# Side-chain swaps in a minibinder against MraZ

The target is the transcriptional regulator MraZ from the FCB group.

Target sequence: MANFMGSYTYSVDHKGRVSIPTKFRKYIDEDADDALIITRGLDGCLFAYTIDEWQRIDERLRALPVTQRNTRVFVRMLTATAISVTLDKQGRIAIPRGLLELAGIESDVLFVGTLDHFELWNPSEYDQLMNESGQSYESIAETILM

Starting binder sequence: SKLAERLTSIYEKLKLEVKNSKLLQQLYLAYDELEDQGLKDLADELSKVIEGFMIIHDDPNPSKATIDATFKKFKSTIEKVAAQ

Predicted structure:
């Protein structure tokens, strides 16, 4: 069961390769080809799923009523950009240029653990998003946990 | 060799700033070159050095002993590359 936590910044090379943080690698199953599913995220980032977690998402998507337009649109938006990438022997993944551009990622990737999956951000855009509203952690927590 | 000189430059820069992901990226590129040249034993040694620096990078409080051991292994690897 994956439990991604913390944040780490790594540089992207000229081939679009970036190291996966060492703390995240232990959840990526070597017996399952060391693969991740990368897709568009929310708020301008990318989401990264283990194969096990992607299977759970797949089950949820298949349970949705395909006769509803919003379901079809959502599934298309999510799955059309989804790609499988494998870690090389050095623990790097190659992110296609299209996904890097979609997320505005240039020379650095901020990895953010979000428990069952993790996110890939342009570091500056993440900082802007988290500070733009002026809402504090406490203010948001009161809204959600009350 | 050009590769040994490049690794030595990276070594000196990491001494100044041990948590530097751009320097780690440059080490990965050097690893790729050793593999391309068929120098698999040296590539494996460099891979272990890179892993050591990755662990240091991701640890909020890496020990001096771990840092020193990683640099010692790196220097040994550079000397072997230079002997090629």
């Amino acid at each position: 069961m994956a439990n991604f936590m913390g944040s780490y910044t790594y540089s992207v090379d000229h081939k679009g390769r970036v190291s996966i943080p060492t703390k995240f690698r232990k959840y990526i199953d070597e017996d399952a080809d060391d693969a991740l599913i990368i897709t568009r995220g929310l708020d301008g980032c990318l989401f990264a799923y283990t194969i096990d977690e992607w299977q759970r998402i797949d089950e949820r998507l298949r349970a949705l009523p395909v006769t509803q337009r919003n379901t079809r649109v959502f599934v298309r938006m999510l799955t059309a950009t989804a790609i499988s990438v494998t870690l090389d022997k050095q623990g790097r993944i190659a992110i296609p240029r299209g996904l890097l551009e979609l997320a505005g990622i240039e020379s650095d990737v901020l990895f953010v653990g979000t428990l069952d999956h993790f996110e890939l951000w342009n570091p500056s855009e993440y900082d802007q998003l988290m500070n733009e509203s002026g809402q504090s952690y406490e203010s948001i927590a009161e809204t959600i946990l009350m | 060799s050009k590769l040994a000189e490049r690794l030595t430059s990276i070594y000196e820069k990491l001494k100044l700033e041990v948590k530097n992901s751009k320097l780690l990226q440059q080490l990965y590129l050097a690893y790729d070159e050793l593999e391309d040249q068929g120098l698999k034993d040296l590539a494996d040694e460099l891979s272990k050095v890179i892993e050591g620096f990755m662990i240091i990078h991701d640890d909020p409080n890496p020990s001096k002993a771990t840092i020193d051991a990683t640099f010692k292994k790196f220097k040994s690897t550079i000397e072997k590359v230079a002997a090629q």

All structures and effects on binding described here are computed predictions, not measurements.

## Mutant 1: K to Q at position 22, D to W at position 32

In the starting binder, K22 only grazes target S11, while D32 forms salt bridges with target R17 and R92. With both swaps, predicted affinity is much lower. The mutant cannot be placed reliably on the target. A bulky neutral ring is probably a poor substitute for a short acid beside two arginines, though neither swap is tested alone.

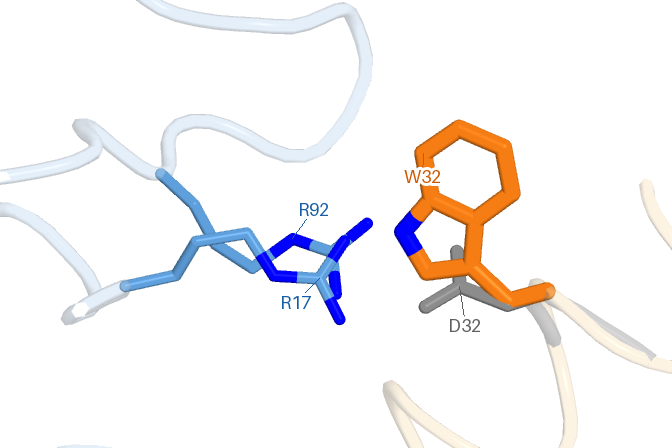
D to W at position 32, overlaid on the starting pose, with the old side chain gray, the new one orange and target R17 and R92 blue. Here and below, any dashes link polar atoms that lie close in one sampled model; the description keeps to bonds found in a majority of the models.

## Mutant 2: S to F at position 21, D to Y at position 58

Binder S21 rests against target Y10 and hydrogen-bonds to S11. Binder D58 touches target Y8 and hydrogen-bonds to Y10 and T22, including the T22 backbone. Two aromatic replacements give far lower predicted affinity and no dependable complex. Either ring may be too large for a site occupied by a small polar group.

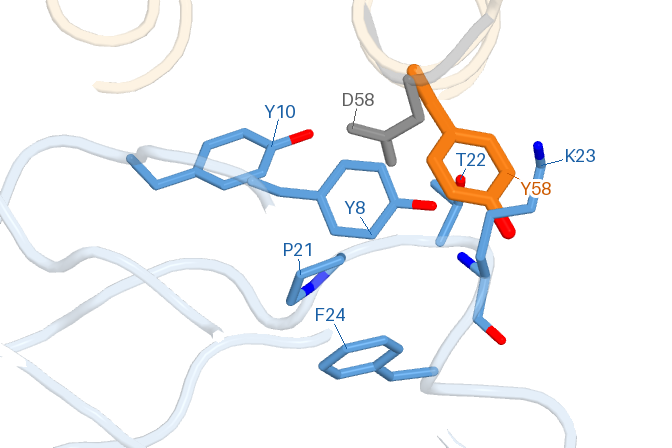
D to Y at position 58, overlaid on the starting pose, with target Y8, Y10 and P21 through F24.

## Mutant 3: S to D at position 21, D to Y at position 32

These swaps replace the serine contacting target Y10 and S11 and the aspartate paired with target R17 and R92. Predicted affinity is much lower, and the binding geometry is uncertain. Losing the aspartate at 32 is a plausible cause, but the new charge at 21 may also contribute.

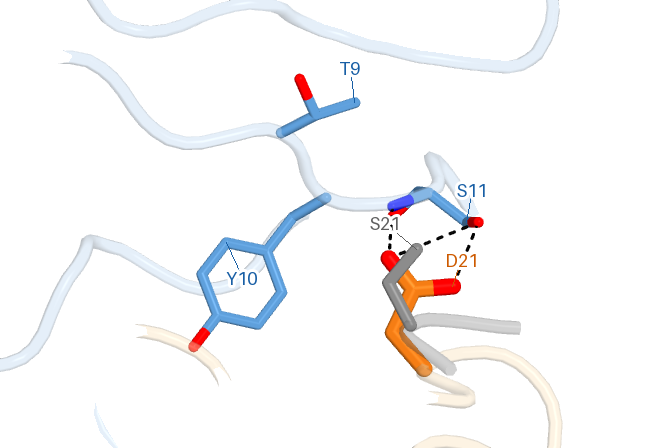
S to D at position 21, beside target T9, Y10 and S11.

## Mutant 4: Y to T at position 31, H to F at position 57

Binder Y31 lies against target Q90 and binder H57 against target Y10, each hydrogen-bonding to its partner. The double mutant has far lower predicted affinity, with no trustworthy pose. Threonine may fall short of target Q90, and the phenylalanine ring lacks histidine's hydrogen-bonding atoms. Either could matter.

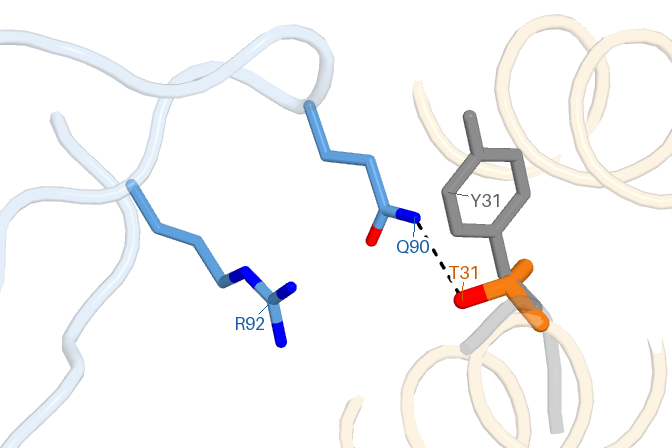
Y to T at position 31, near target Q90 and R92.

## Mutant 5: D to S at position 58

Serine replaces the aspartate that touches target Y8 and hydrogen-bonds to target Y10 and T22. This single swap makes predicted affinity much lower. The new contacts cannot be assigned, but a short hydroxyl side chain probably cannot accept the same set of hydrogen bonds as a carboxylate.

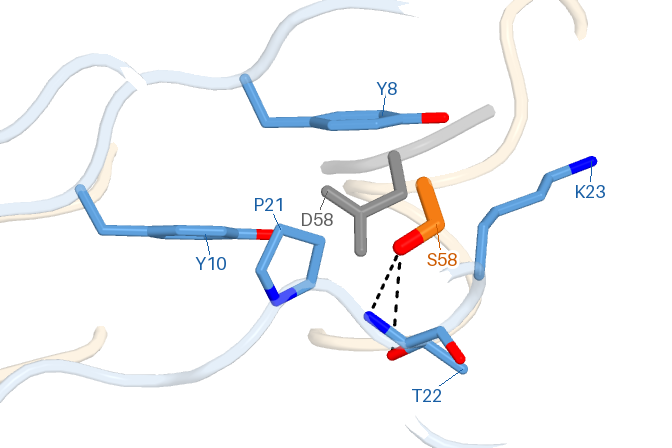
D to S at position 58, with target Y8, Y10, P21, T22 and K23.

## Mutant 6: Y to L at position 31

Leucine takes the place of the tyrosine that leans on and hydrogen-bonds to target Q90. Predicted affinity is lower, so the starting design remains the current lead. No reliable pose emerges, but the result suggests that hydrophobic bulk alone does not replace tyrosine's ring and hydroxyl.

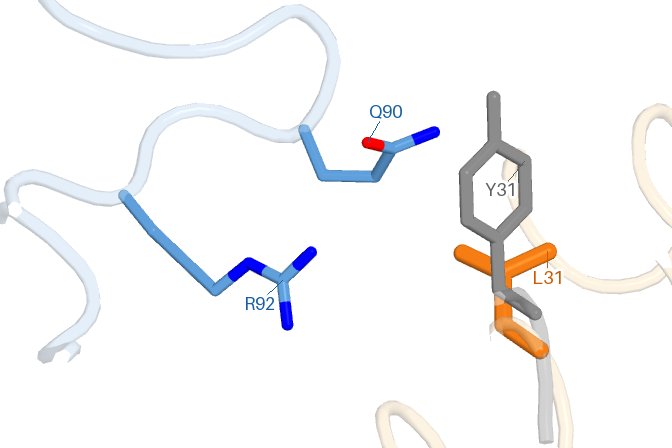
Y to L at position 31, near target Q90 and R92.

## Mutant 7: S to P at position 21, M to S at position 54

Binder S21 contacts target Y10 and S11 from helix 2, while binder M54 lies across target Y10, S19 and T22 from helix 3. Predicted affinity is much higher, and this mutant becomes the current lead.

The proline sits against target T9 and Y10, whereas the new serine only brushes target Y10 and T22. Binder L24 gains contact with target Y10, and binder Y28 with target S19. Hydrogen bonds from binder Y28 to the target Q90 backbone and from binder H57 to target Y10 disappear. Proline may stiffen its part of helix 2 while offering a nonpolar surface to the target strand, although the two swaps are not separated here.

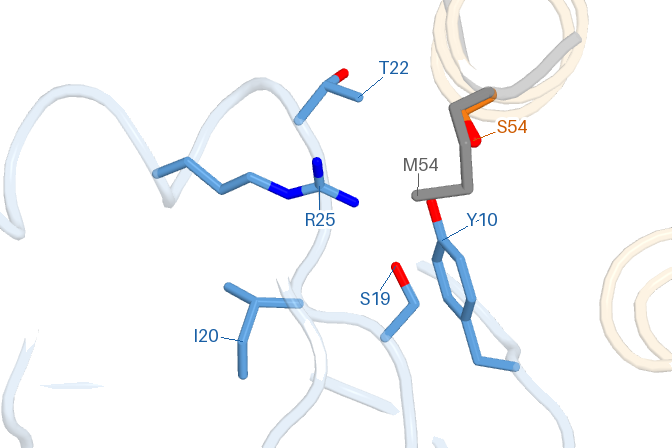
M to S at position 54, with target Y10, S19, I20, T22 and R25.

## Mutant 8: D to E at position 58

In the current lead, D58 touches target Y8, Y10 and P21 and hydrogen-bonds to target Y10 and T22. Lengthening the acid gives higher predicted affinity, and the swap is carried forward.

Glutamate keeps those interactions, adds packing against target T22 and K23, and hydrogen-bonds to the K23 backbone. The backbone of binder K22 also gains a hydrogen bond to target S11. The extra methylene probably lets the carboxylate reach further along the backbone at the start of the target helix.

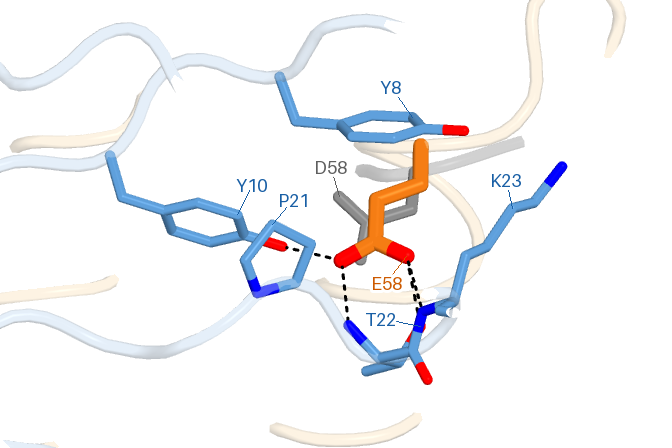
D to E at position 58, with target Y8, Y10, P21, T22 and K23.

## Mutant 9: I to Y at position 55

Binder I55, in helix 3, makes only glancing contact with target T22. Predicted affinity is essentially unchanged with tyrosine, and the swap is not kept. The ring does settle against target T22, suggesting that extra packing here adds little.

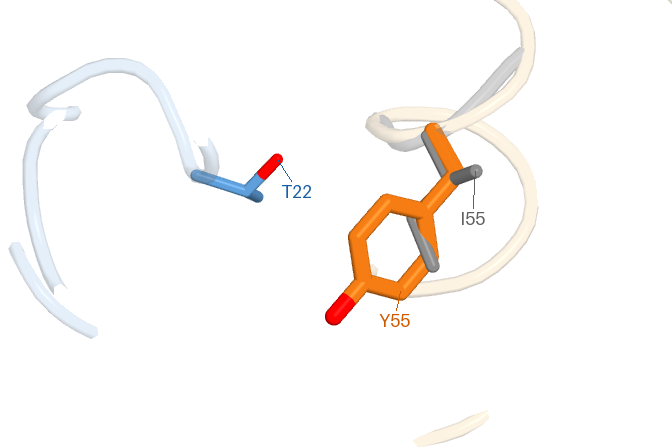
I to Y at position 55, beside target T22.

## Mutant 10: Y to Q at position 28, S to M at position 54

Binder Y28 hydrogen-bonds to target S19 and R25 and lies against target S19, Q90 and R92. Binder S54 scarcely reaches target Y10 and T22. Together the swaps yield higher predicted affinity, making this the current lead.

Glutamine hydrogen-bonds to target S19 and Q90 while still touching Q90 and R92. The restored methionine again covers target Y10, S19 and T22. The gain could reflect a better polar fit at 28, fuller packing at 54, or both.

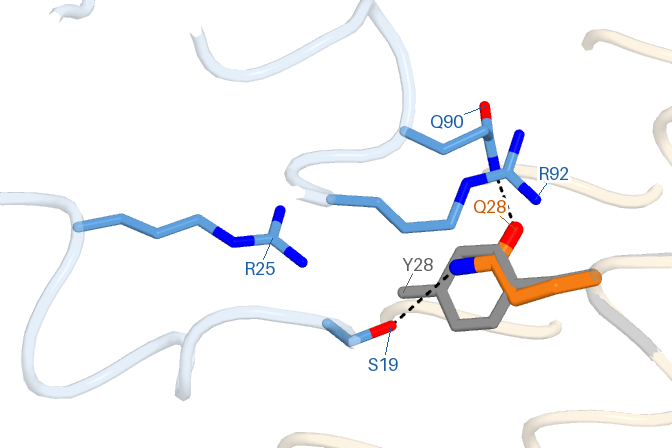
Y to Q at position 28, among target S19, R25, Q90 and R92.

## Mutant 11: D to Y at position 32, E to Q at position 35

Both swaps remove acids from helix 2: D32 bridges target R17 and R92, and E35 grazes target K89. Predicted affinity is far lower than for the current lead.

Tyrosine touches target R17 and hydrogen-bonds to R92, while glutamine finds no lasting partner. Binder K22 loses its backbone hydrogen bond to target S11 and gains a hydrogen bond to target S107. The missing salt bridges are the likeliest cause, although position 35 may contribute.

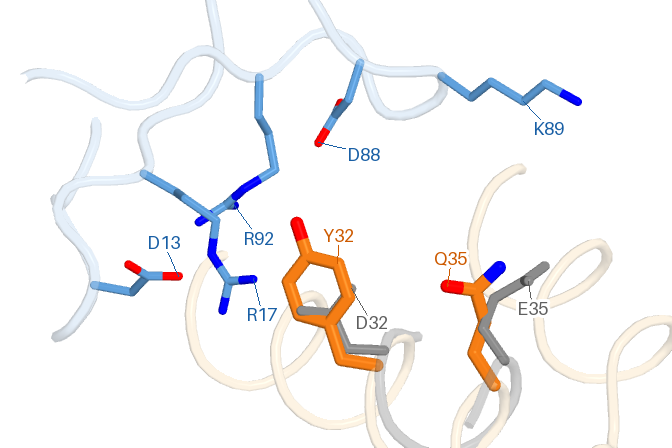
D to Y at position 32 and E to Q at position 35, with target D13, R17, D88, K89 and R92.

## Mutant 12: S to P at position 47

Binder S47 hydrogen-bonds to target Q90 from helix 3. With proline, predicted affinity is lower, and serine stays.

The proline makes no persistent target contact. Target Q90 loses its hydrogen bond to the binder Q28 side chain and bonds instead to the Q28 backbone and binder D32, while binder Q25 bonds to the target V12 backbone. These additions apparently do not offset the lost bonds or possible strain in the helix.

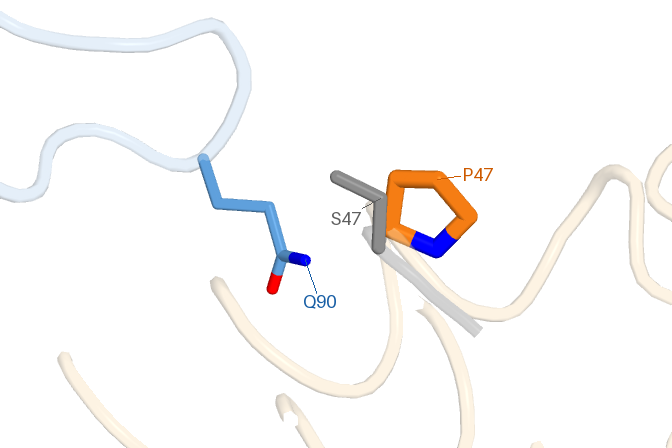
S to P at position 47, beside target Q90.

## Mutant 13: K to R at position 22, E to I at position 58

Binder K22 bonds to target S11 through its backbone, and binder E58 hydrogen-bonds to target Y10, T22 and K23. The result is much lower predicted affinity, without a credible bound arrangement. Arginine could keep a backbone bond, whereas isoleucine has no polar side-chain atoms, so position 58 is the more likely cause.

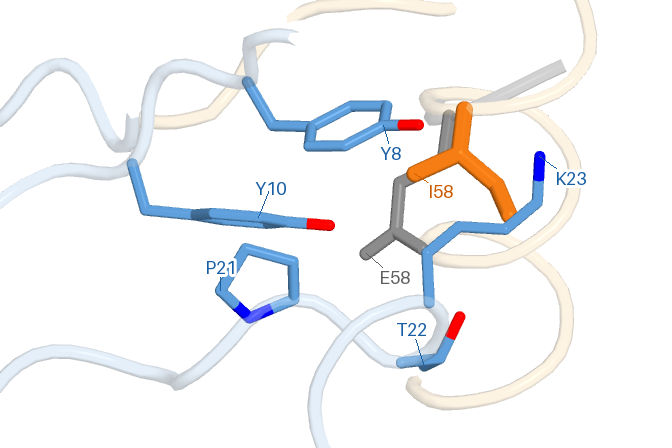
E to I at position 58, overlaid on the current lead's pose, with target Y8, Y10, P21, T22 and K23.

## Mutant 14: K to S at position 22, H to N at position 57

Binder K22 makes its backbone bond to target S11, while binder H57 touches target Y10 and hydrogen-bonds to the T9 backbone. Predicted affinity stays about level, and the current lead is retained.

Both hydrogen bonds survive. The asparagine and the binder M54 backbone also bond to target Y10, which loses contact with binder L24. Position 22 seems to act mainly through its backbone, and asparagine appears able to fill histidine's polar role.

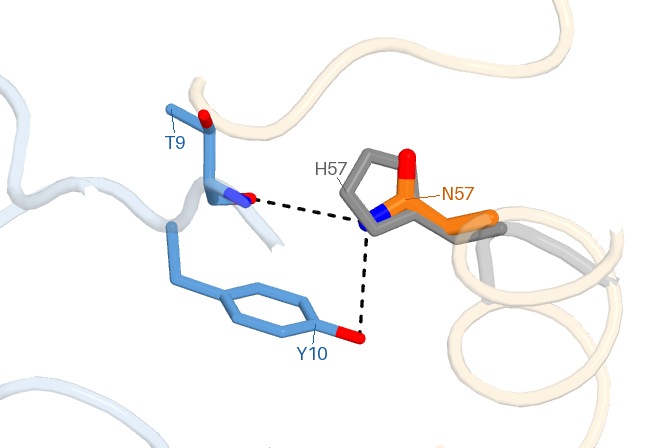
H to N at position 57, beside target T9 and Y10.

## Mutant 15: D to E at position 32

This swap lengthens the acid that pairs with target R17 and R92. Predicted affinity is much lower, and aspartate is kept.

Both salt bridges persist, so charge alone does not explain the result. Along helix 2, binder P21 loses contact with target T9, and binder K22 and Q28 lose their hydrogen bonds to target S11 and Q90, respectively. Binder Q25 gains one to the target V12 backbone. The longer side chain may push the helix out of its preferred position.

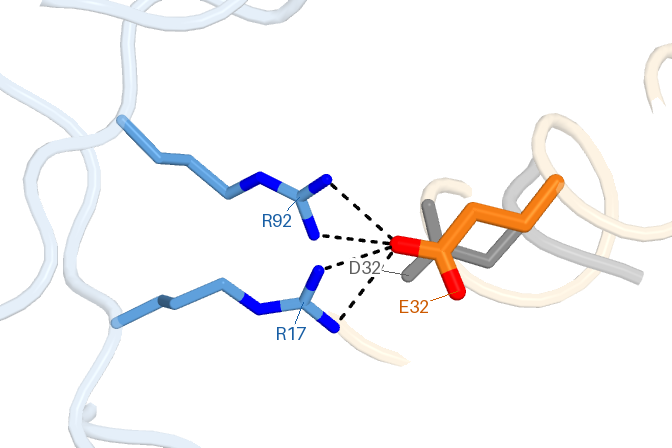
D to E at position 32, with target R17 and R92.

## Mutant 16: Q to S at position 28, M to Q at position 54

Binder Q28 contacts target S19, Q90 and R92, and binder M54 covers target Y10, S19 and T22. There is little change in predicted affinity, and neither swap is adopted.

Serine still hydrogen-bonds to target Q90 and touches R92. The new glutamine rests on target Y10 and T22 and hydrogen-bonds to S19 and R25, while binder L24 loses contact with target Y10. The polar bonds gained at 54 may compensate for the contacts lost at 28.

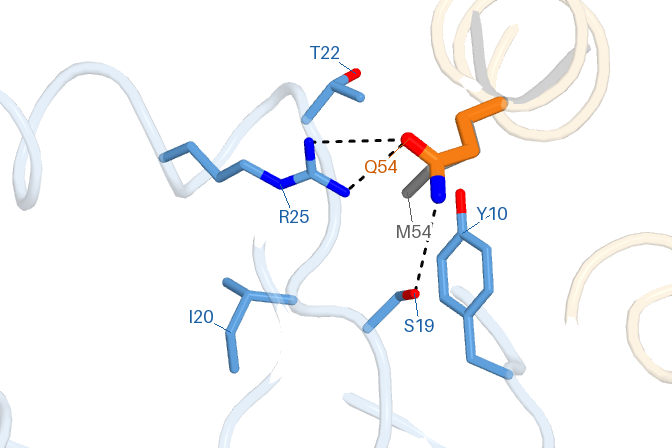
M to Q at position 54, with target Y10, S19, I20, T22 and R25.

## Mutant 17: Q to F at position 28, E to D at position 58

Binder Q28 hydrogen-bonds to target S19 and Q90, and binder E58 to target Y10, T22 and K23. Predicted affinity ends up far lower, leaving the current lead in place.

Phenylalanine lies against target S19, Q90 and R92 without hydrogen bonds, and aspartate no longer reaches target K23. Binder Q25 gains a bond to the target V12 backbone. Mutant 8 suggests that the shorter acid explains part of the drop, and the loss of polarity at 28 may add to it.

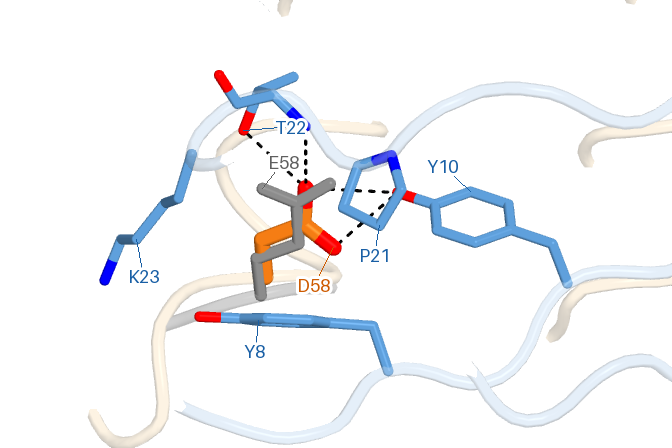
E to D at position 58, with target Y8, Y10, P21, T22 and K23.

## The final design and what MraZ favors

Mutant 10 is the best design overall, with much higher predicted affinity than the start. It carries S to P at position 21, Y to Q at position 28 and D to E at position 58.

Final binder sequence: SKLAERLTSIYEKLKLEVKNPKLLQQLQLAYDELEDQGLKDLADELSKVIEGFMIIHEDPNPSKATIDATFKKFKSTIEKVAAQ

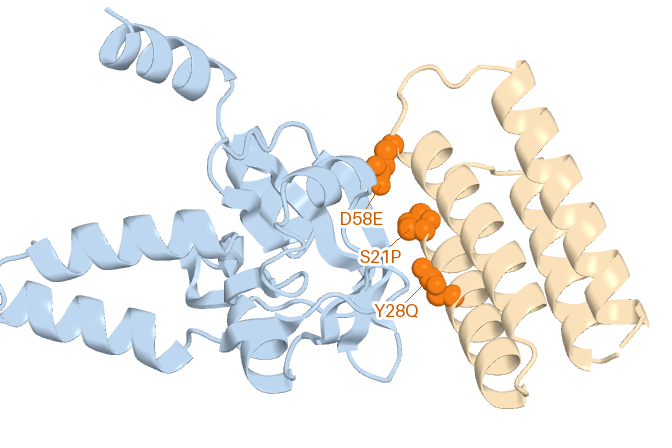
The final complex, with the target pale blue, the binder pale orange and side chains that differ from the start as orange spheres.

The predictions favor two acids, each of a particular length: aspartate at binder position 32, paired with target R17 and R92, and glutamate at 58, reaching target Y10 and the backbone of T22 and K23.

Around target Q90, they favor hydrogen-bonding binder side chains: tyrosine at 31, serine at 47 and glutamine at 28. Around target Y10, they favor proline at binder position 21, methionine at 54 and histidine or asparagine at 57. Serine at 28 with glutamine at 54 does about as well. The evidence at 21, 28, 54 and 57 comes only from paired swaps, and the side chains at 22 and 55 appear less important.

The predictions argue against lengthening the acid at 32, shortening the one at 58, replacing either with a neutral residue, putting leucine at 31 or placing proline at 47.